Interviewer: A histidine on a strand, with a tyrosine nearby, marks this site on the damage-inducible protein DinB from Mucilaginibacter. Our candidate partner is a 92-residue minibinder.

The target sequence is: MKAYFIKLFDYNKFATQQILTAMADKDTPAVTIKLMTHLLTTELVWLERCSLATPTMTTPWPEPLSIDQCKQLVSPRHQAWTSFIDELSEADFDKVIPYHSFAGDYYENQLNEIITHVINHGTHTRAQIGQQLKFAGAQTLPITDYSYYLRLLNS

The starting binder is: GDDDDGGSDAGETPEQKLARLLKMLKDVFDFFFRNLPKALEDYLKKRAELIASGASGAALDAALANYKKDVRMAFIYLYADSTQIIAAIAAV

A model of the two together, with the target as the first chain:
């Protein structure tokens, strides 16, 4: 399970970098920067929850970063997640993680389900960014399908 | 989406904020008291099994590392999160 989740985070990094490149055009809508900031923030928040670390965020929607700041966060967030996963045993993936939502509601989820959520949330949020870029007049978008990423790895 | 809609600041009275923080503190203690006895029992049971099968020294320590981690994580969650919540209560 470890090697598969590390591969999914490698994909997540690739797809995020592709979207960030598309966002670098001159007329990038502010909503896309807000969504990218949110994506990177939730990666941090969920890692802190899984590590039972002290939360550093009070909202999943902080003030937007610049595109360059977002670009600088991609590799450290990827490294933090892959290092965390690399230290897990197979038994750790089924263990329950307690957390409170930002509203203060109590939840418990298995670690494997939280990791799956982080990957799915990244794909969901990148799709929202892609739609906003198209609404703003982007003629083409990068291909971020997981199957496309797998084909690149095999070329 | 981690899907929280901006959290606790939507017109919450000081009394409502205090009640929410006290519930969060109770949730931390409930997790600790539900999970620490189980983690200790699992550690002691696994240790006994390994010793009976002939494990000792570094091999025993390595095989128990995840069980020891589970015990430590229960204490870390209790200490760190309760301290943070208590500080927030004091600020109300």
């Amino acid at each position: 399970m470890k090697a598969y989740f590390i591969k999914l985070f490698d994909y997540n990094k690739f797809a995020t970098q592709q979207i960030l490149t598309a966002m670098a055009d001159k007329d990038t809508p502010a909503v896309t920067i807000k969504l990218m900031t949110h994506l990177l923030t939730t990666e941090l928040v969920w890692l802190e929850r899984c590590s039972l670390a002290t939360p550093t965020m009070t909202t999943p929607w902080p003030e937007p970063l610049s595109i360059d700041q977002c670009k600088q966060l991609v590799s450290p967030r990827h490294q933090a997640w892959t290092s965390f996963i690399d230290e897990l045993s197979e038994a750790d993936f089924d263990k329950v993680i307690p957390y409170h939502s930002f509203a203060g509601d109590y939840y418990e989820n298995q670690l494997n389900e939280i990791i799956t959520h982080v990957i799915n949330h990244g794909t969901h949020t990148r799709a929202q960014i892609g739609q906003q870029l198209k609404f703003a007049g982007a003629q083409t978008l990068p291909i971020t399908d997981y199957s496309y990423y797998l084909r690149l790895l095999n070329s | 989406g981690d899907d929280d809609d901006g959290g606790s600041d939507a017109g919450e009275t000081p009394e409502q904020k205090l009640a929410r923080l006290l519930k969060m503190l109770k949730d931390v203690f409930d997790f600790f008291f539900r999970n620490l006895p189980k983690a200790l029992e699992d550690y002691l049971k696994k240790r006994a099994e390994l010793i009976a099968s002939g494990a000792s020294g570094a091999a025993l320590d390595a095989a128990l590392a995840n069980y020891k981690k589970d015990v430590r994580m229960a204490f870390i969650y209790l200490y760190a999160d309760s301290t943070q919540i208590i500080a927030a209560i004091a600020a109300v």

How do they meet?

Designer: Every structure and binding outcome here is computed, not measured. On the binder's first helix, M24, D27, F31 and R34 face the target strands carrying that histidine, H100, along with P98, Y106 and E108. The second helix meets the target around S89, D92 and K95, and along its loop from L52 to P55. The binder's acidic N-terminal loop also reaches the target.

Interviewer: After D4->Q + M24->Q + D27->I, does the binder hold the target more or less avidly?

Designer: Far less avidly, the prediction suggests. Originally, binder M24 rests against target H100 and G104, binder D27 hydrogen-bonds to that histidine, and D4 only grazes the target. The variant has no reliable placement, and I can't single out one change as the cause.

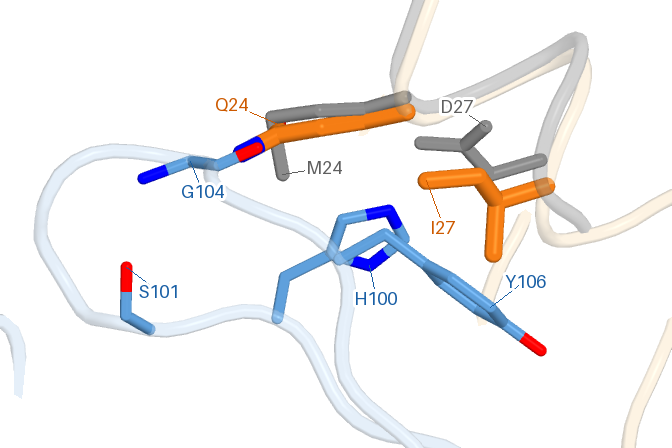
D27->I and M24->Q are overlaid on the earlier pose near target H100, S101, G104 and Y106, with old side chains gray, new ones orange and target residues blue. Each close-up shows one of several predicted models, with close polar atoms joined by dashes; the text follows the consensus of the predictions, so the two can differ.

Interviewer: Before I put D4->E + N66->Y + K69->L on the order sheet, does it hurt binding?

Designer: Yes, predicted binding suffers badly, and no convincing complex forms. On the second helix, N66 normally hydrogen-bonds to target S89, and K69 forms a salt bridge with target D92. Greasier side chains plausibly suit that polar patch poorly, though the three changes aren't separated.

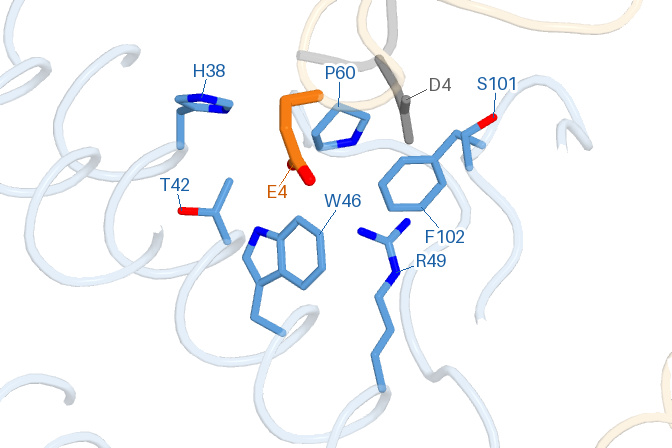
D4->E is overlaid on the earlier pose near target H38, W46, R49 and F102.

Interviewer: How does N66->Q fare against the starting design?

Designer: It fares far better in the prediction. Glutamine keeps the hydrogen bond to target S89, adds one to D92 and lies against A91, probably because its extra methylene extends the amide's reach. Elsewhere, binder F31 gains contact with target E108, while binder D70 and M73 lose some packing. This becomes the best design so far.

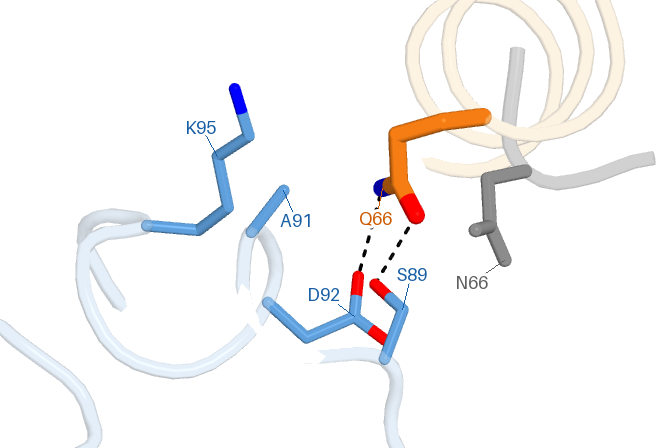
N66->Q is shown with target S89, A91, D92 and K95.

Interviewer: If we add A80->N, should we expect the binder to improve?

Designer: Yes, improvement is expected. The alanine on the second helix hardly reaches target L52, whereas asparagine hydrogen-bonds to its backbone. Even a hydrophobic residue offers polar main-chain atoms to an amide. Binder M73 also regains contact with that leucine, and binder D42 forms a salt bridge with target K95. We carry N80 forward alongside Q66.

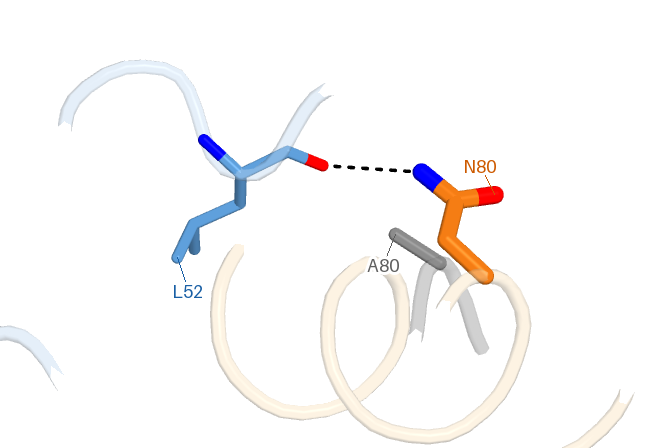
A80->N is shown with target L52.

Interviewer: After D3->Q, is binding more or less avid?

Designer: Apparently neither; predicted binding looks unchanged. In the binder's loop, D3 hydrogen-bonds to target H38 and H121, while glutamine finds no lasting partner. Those bonds seem to contribute little, perhaps because the loop is flexible. D3 stays.

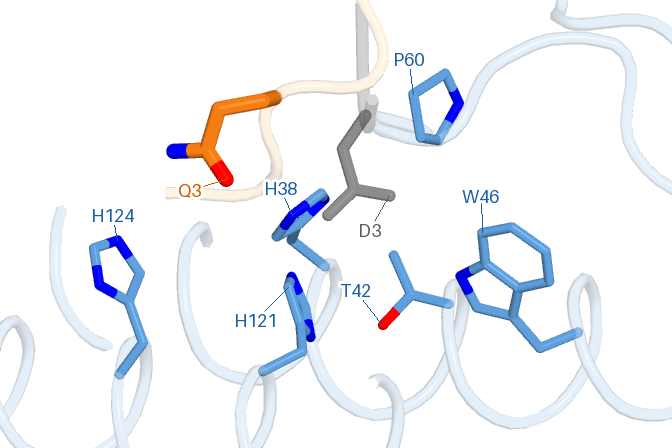
D3->Q is shown with target H38, W46, H121 and H124.

Interviewer: Before I order L44->E + F75->Y + I76->T, does it hurt binding?

Designer: No, it's predicted to be essentially neutral. Binder helix positions 44 and 75 make no consistent target contact before or after, and either residue at 76 just brushes target L52. None of these is carried forward from this trial.

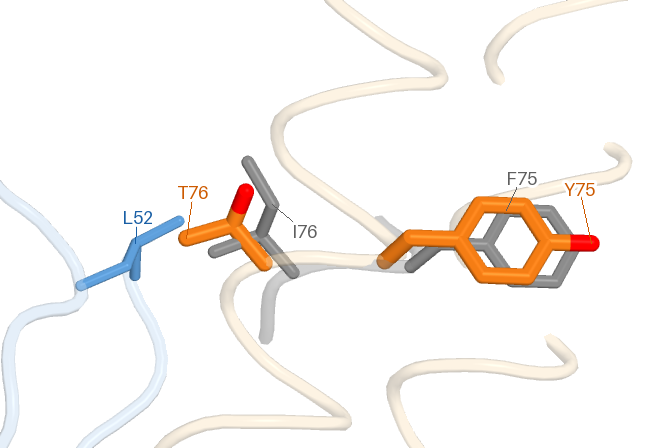
I76->T and F75->Y are shown with target L52.

Interviewer: How does D27->H compare with the best design so far?

Designer: It fares far worse in the model, with no dependable bound position. Aspartate hydrogen-bonds to target H100 and sits against Y106. This lone change implicates position 27 directly: I infer that a bulkier, mostly neutral ring can't replace the compact carboxylate beside the target's histidine.

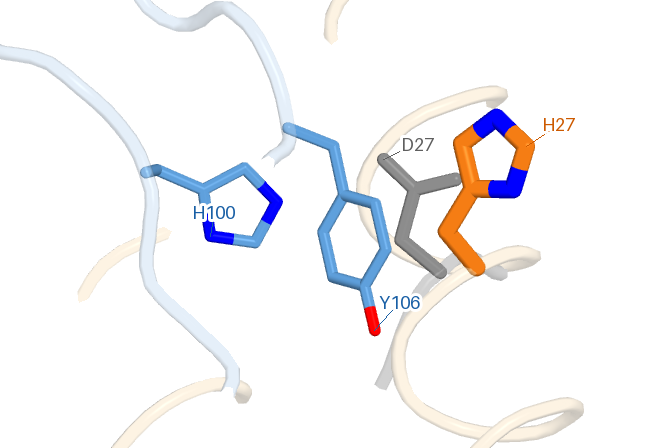
D27->H is shown with target H100 and Y106.

Interviewer: If we introduce D27->A + F31->Y + D70->N, should we expect improvement?

Designer: No, expect a steep decline. Alanine still touches target Y106 but loses the hydrogen bond to H100. On the second helix, N70 gives up the salt bridge to target K95. Binder Y31 stays against target P98 and adds a hydrogen bond to the V96 backbone, and binder M24 gains a backbone hydrogen bond to target H100. The losses apparently outweigh these gains.

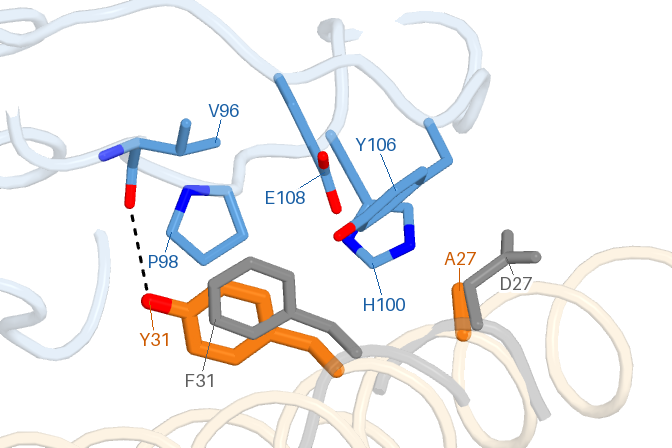
F31->Y and D27->A are shown with target V96, P98, H100, Y106 and E108.

Interviewer: After D70->S + N80->I + Q84->I, does it bind more or less avidly?

Designer: Much less avidly, by prediction, and its placement becomes uncertain. These second-helix changes remove the charge paired with target K95, the amide bonded to the target's L52 backbone, and the glutamine against target P55. Any of those losses could contribute.

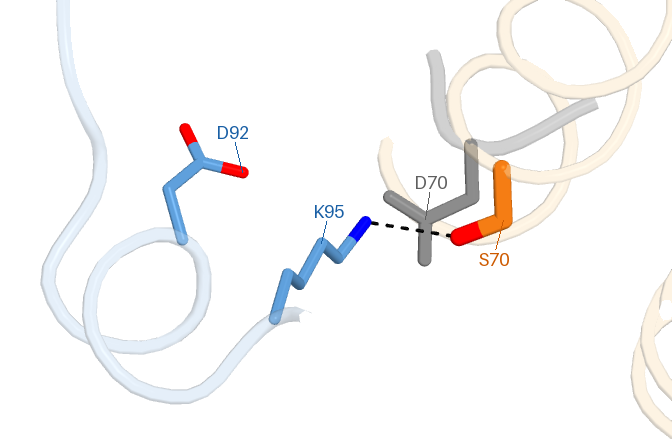
D70->S is shown with target D92 and K95.

Interviewer: Before D3->T + D70->Y + N80->F goes on the order sheet, does it hurt?

Designer: Yes, computed binding suffers greatly, with no trustworthy arrangement on the target. Binder D3's bonds to target H38 and H121 already look dispensable, so I suspect the aromatics at 70 and 80. They add bulk and can't reproduce the polar links to target K95 and L52.

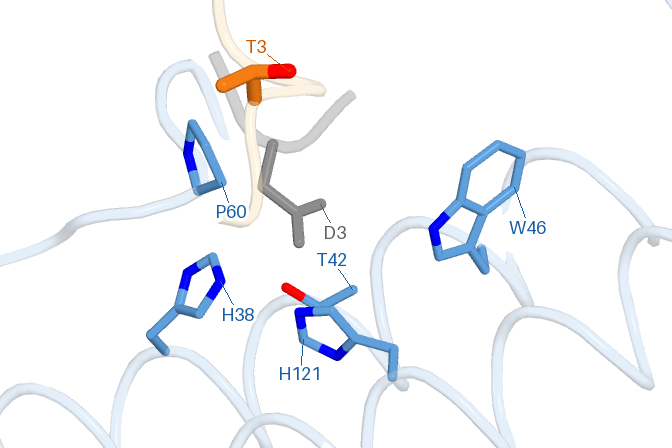
D3->T is shown with target H38, T42, W46, P60 and H121.

Interviewer: How does D70->N alone fare against the best design so far?

Designer: It fares worse in the prediction. Binder D70 lies near the like-charged target D92, so neutralizing it might seem helpful, but it also pairs with target K95. Asparagine scarcely touches either. Binder D42 loses its own bridge to that lysine and binder F31 loses target E108, although binder Q84 gains a hydrogen bond to the target's P55 backbone. The attraction seems worth more than the repulsion costs.

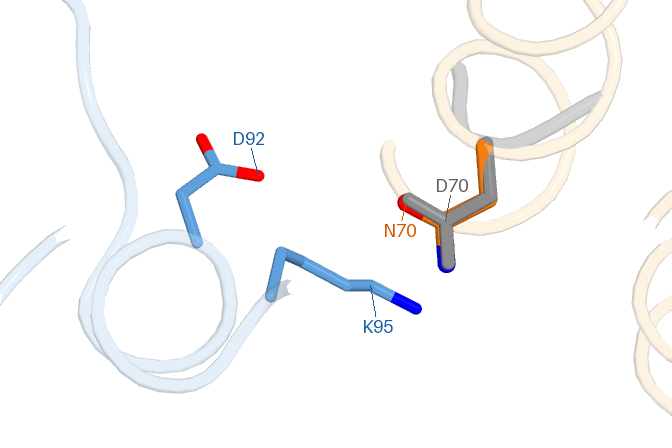
D70->N is shown with target D92 and K95.

Interviewer: Should we expect S8->D + Q84->D + I85->V to improve the binder?

Designer: No, expect a decline. Binder loop position 8 loses contact with target A103, and D84 only skims target P55, where glutamine packs. Position 85 has no steady partner either way, and binder M24 slips off target G104. Two added negative charges may be unwelcome near nonpolar residues, but their effects aren't isolated.

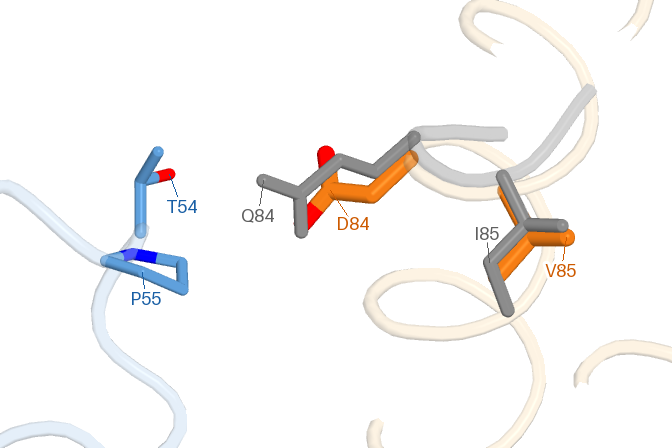
Q84->D and I85->V are shown with target T54 and P55.

Interviewer: After D27->I + Q66->V + Q84->M, is the target bound more or less avidly?

Designer: Far less avidly, it seems from the model, which can't place the variant reliably. Isoleucine and valine side chains can't supply the hydrogen bonds to target H100, S89 and D92. That fits the single changes at binder positions 27 and 66, but leaves methionine's effect near target P55 unknown.

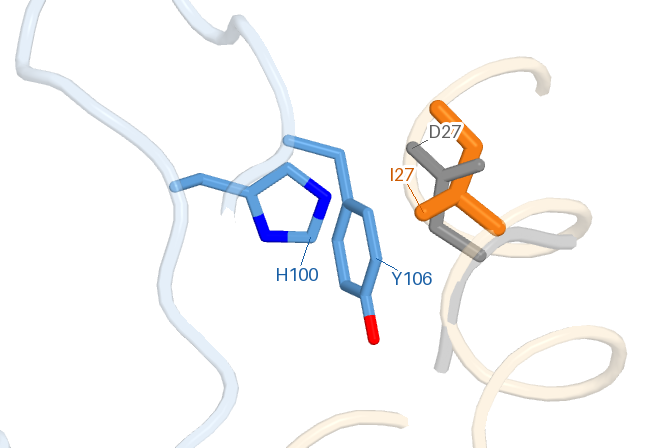
D27->I is overlaid on the earlier pose near target H100 and Y106.

Interviewer: Before I order D9->T + I76->T + Q84->S, tell me: does it hurt binding?

Designer: No, it's actually predicted to help. In the binder's loop, T9 settles against target A103, where aspartate has no stable contact. Binder T76 still just brushes target L52, and S84 trades packing on target P55 for light contact with T54 and P55. Binder R34 also recovers a hydrogen bond to target Y106. The new loop contact may help, but no change earns individual credit. All three join the best design so far.

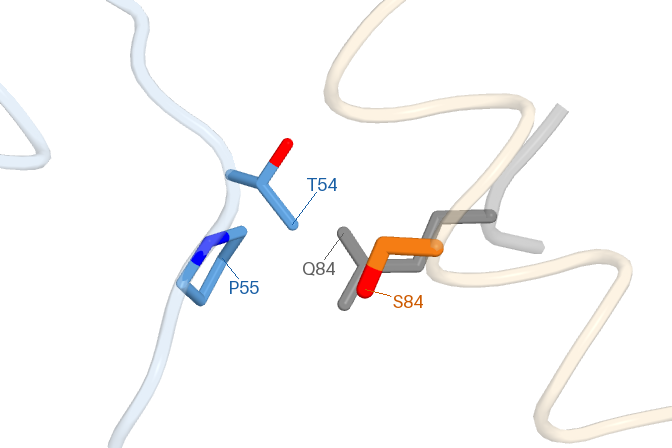
Q84->S is shown with target T54 and P55.

Interviewer: How does K23->M + R34->Y + D42->W fare against that design?

Designer: It's predicted to fare far worse, with no credible docking. On the first helix, K23 hardly meets target Y106, but R34 hydrogen-bonds to it and pairs with target E108, while binder D42 pairs with target K95. Exchanging two salt bridges for aromatic bulk is a likely explanation.

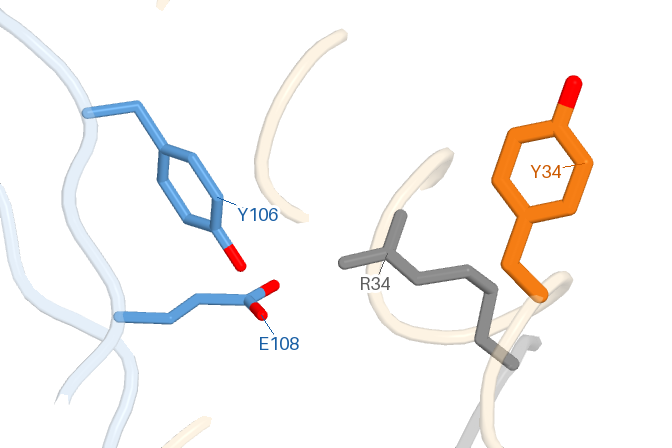
R34->Y is overlaid on the earlier pose near target Y106 and E108.

Interviewer: If we introduce M73->Q, should the binder improve?

Designer: No, expect no meaningful change. Both side chains reach from the second helix to lie against target L52, and glutamine adds a hydrogen bond to target K95. That bond may merely repay the cost of taking water off the amide. M73 stays.

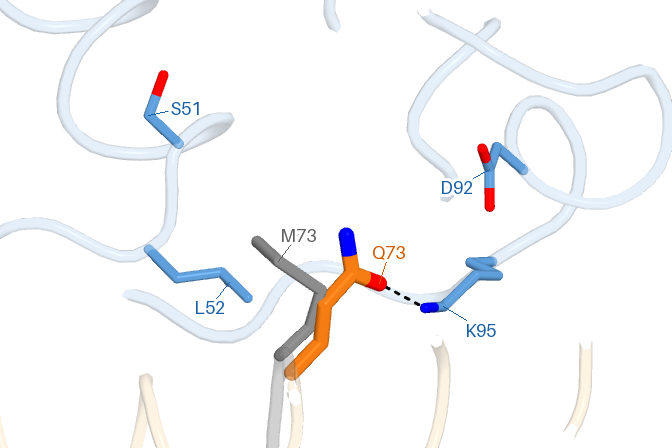
M73->Q is shown with target S51, L52, D92 and K95.

Interviewer: Which design comes out best overall?

Designer: The one carrying D9->T + N66->Q + I76->T + A80->N + Q84->S, which is predicted to bind far better than the start, with a confidently modelled interface.

Its sequence is: GDDDDGGSTAGETPEQKLARLLKMLKDVFDFFFRNLPKALEDYLKKRAELIASGASGAALDAALAQYKKDVRMAFTYLYNDSTSIIAAIAAV

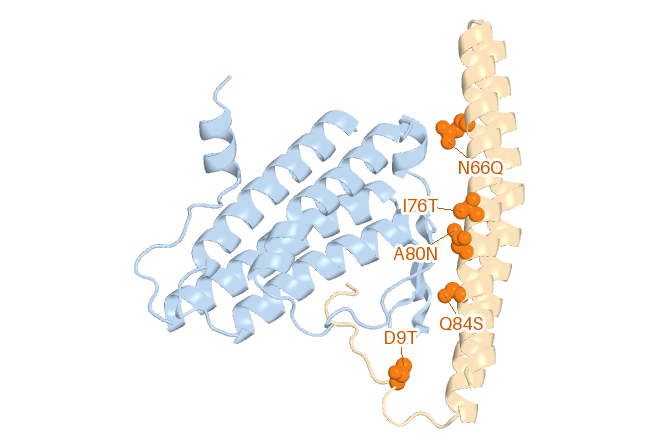
The whole final complex shows the target in pale blue and the binder in pale orange, with side chains that differ from the start as orange spheres.

Interviewer: What does this target want from a binder?

Designer: The predictions favor well-placed polar side chains. Single changes support aspartate at binder position 27 for target H100, glutamine at 66 for target S89 and D92, aspartate at 70 for target K95, and asparagine at 80 for the target's L52 backbone.

Grouped changes give weaker support for keeping the charges of binder R34, D42 and K69, opposite target E108, K95 and D92 respectively, and for small hydroxyl side chains at 9, 76 and 84 together. Binder M24, F31, M73 and Y77 supply packing around target H100, P98 and L52, although glutamine serves about equally at 73. Binder positions 3, 44 and 75 appear tolerant of the neutral trials' substitutions.

The predictions disfavor histidine at 27, neutralizing D70, and combinations that trade the interface's hydrogen bonds and salt bridges for hydrophobic or aromatic side chains.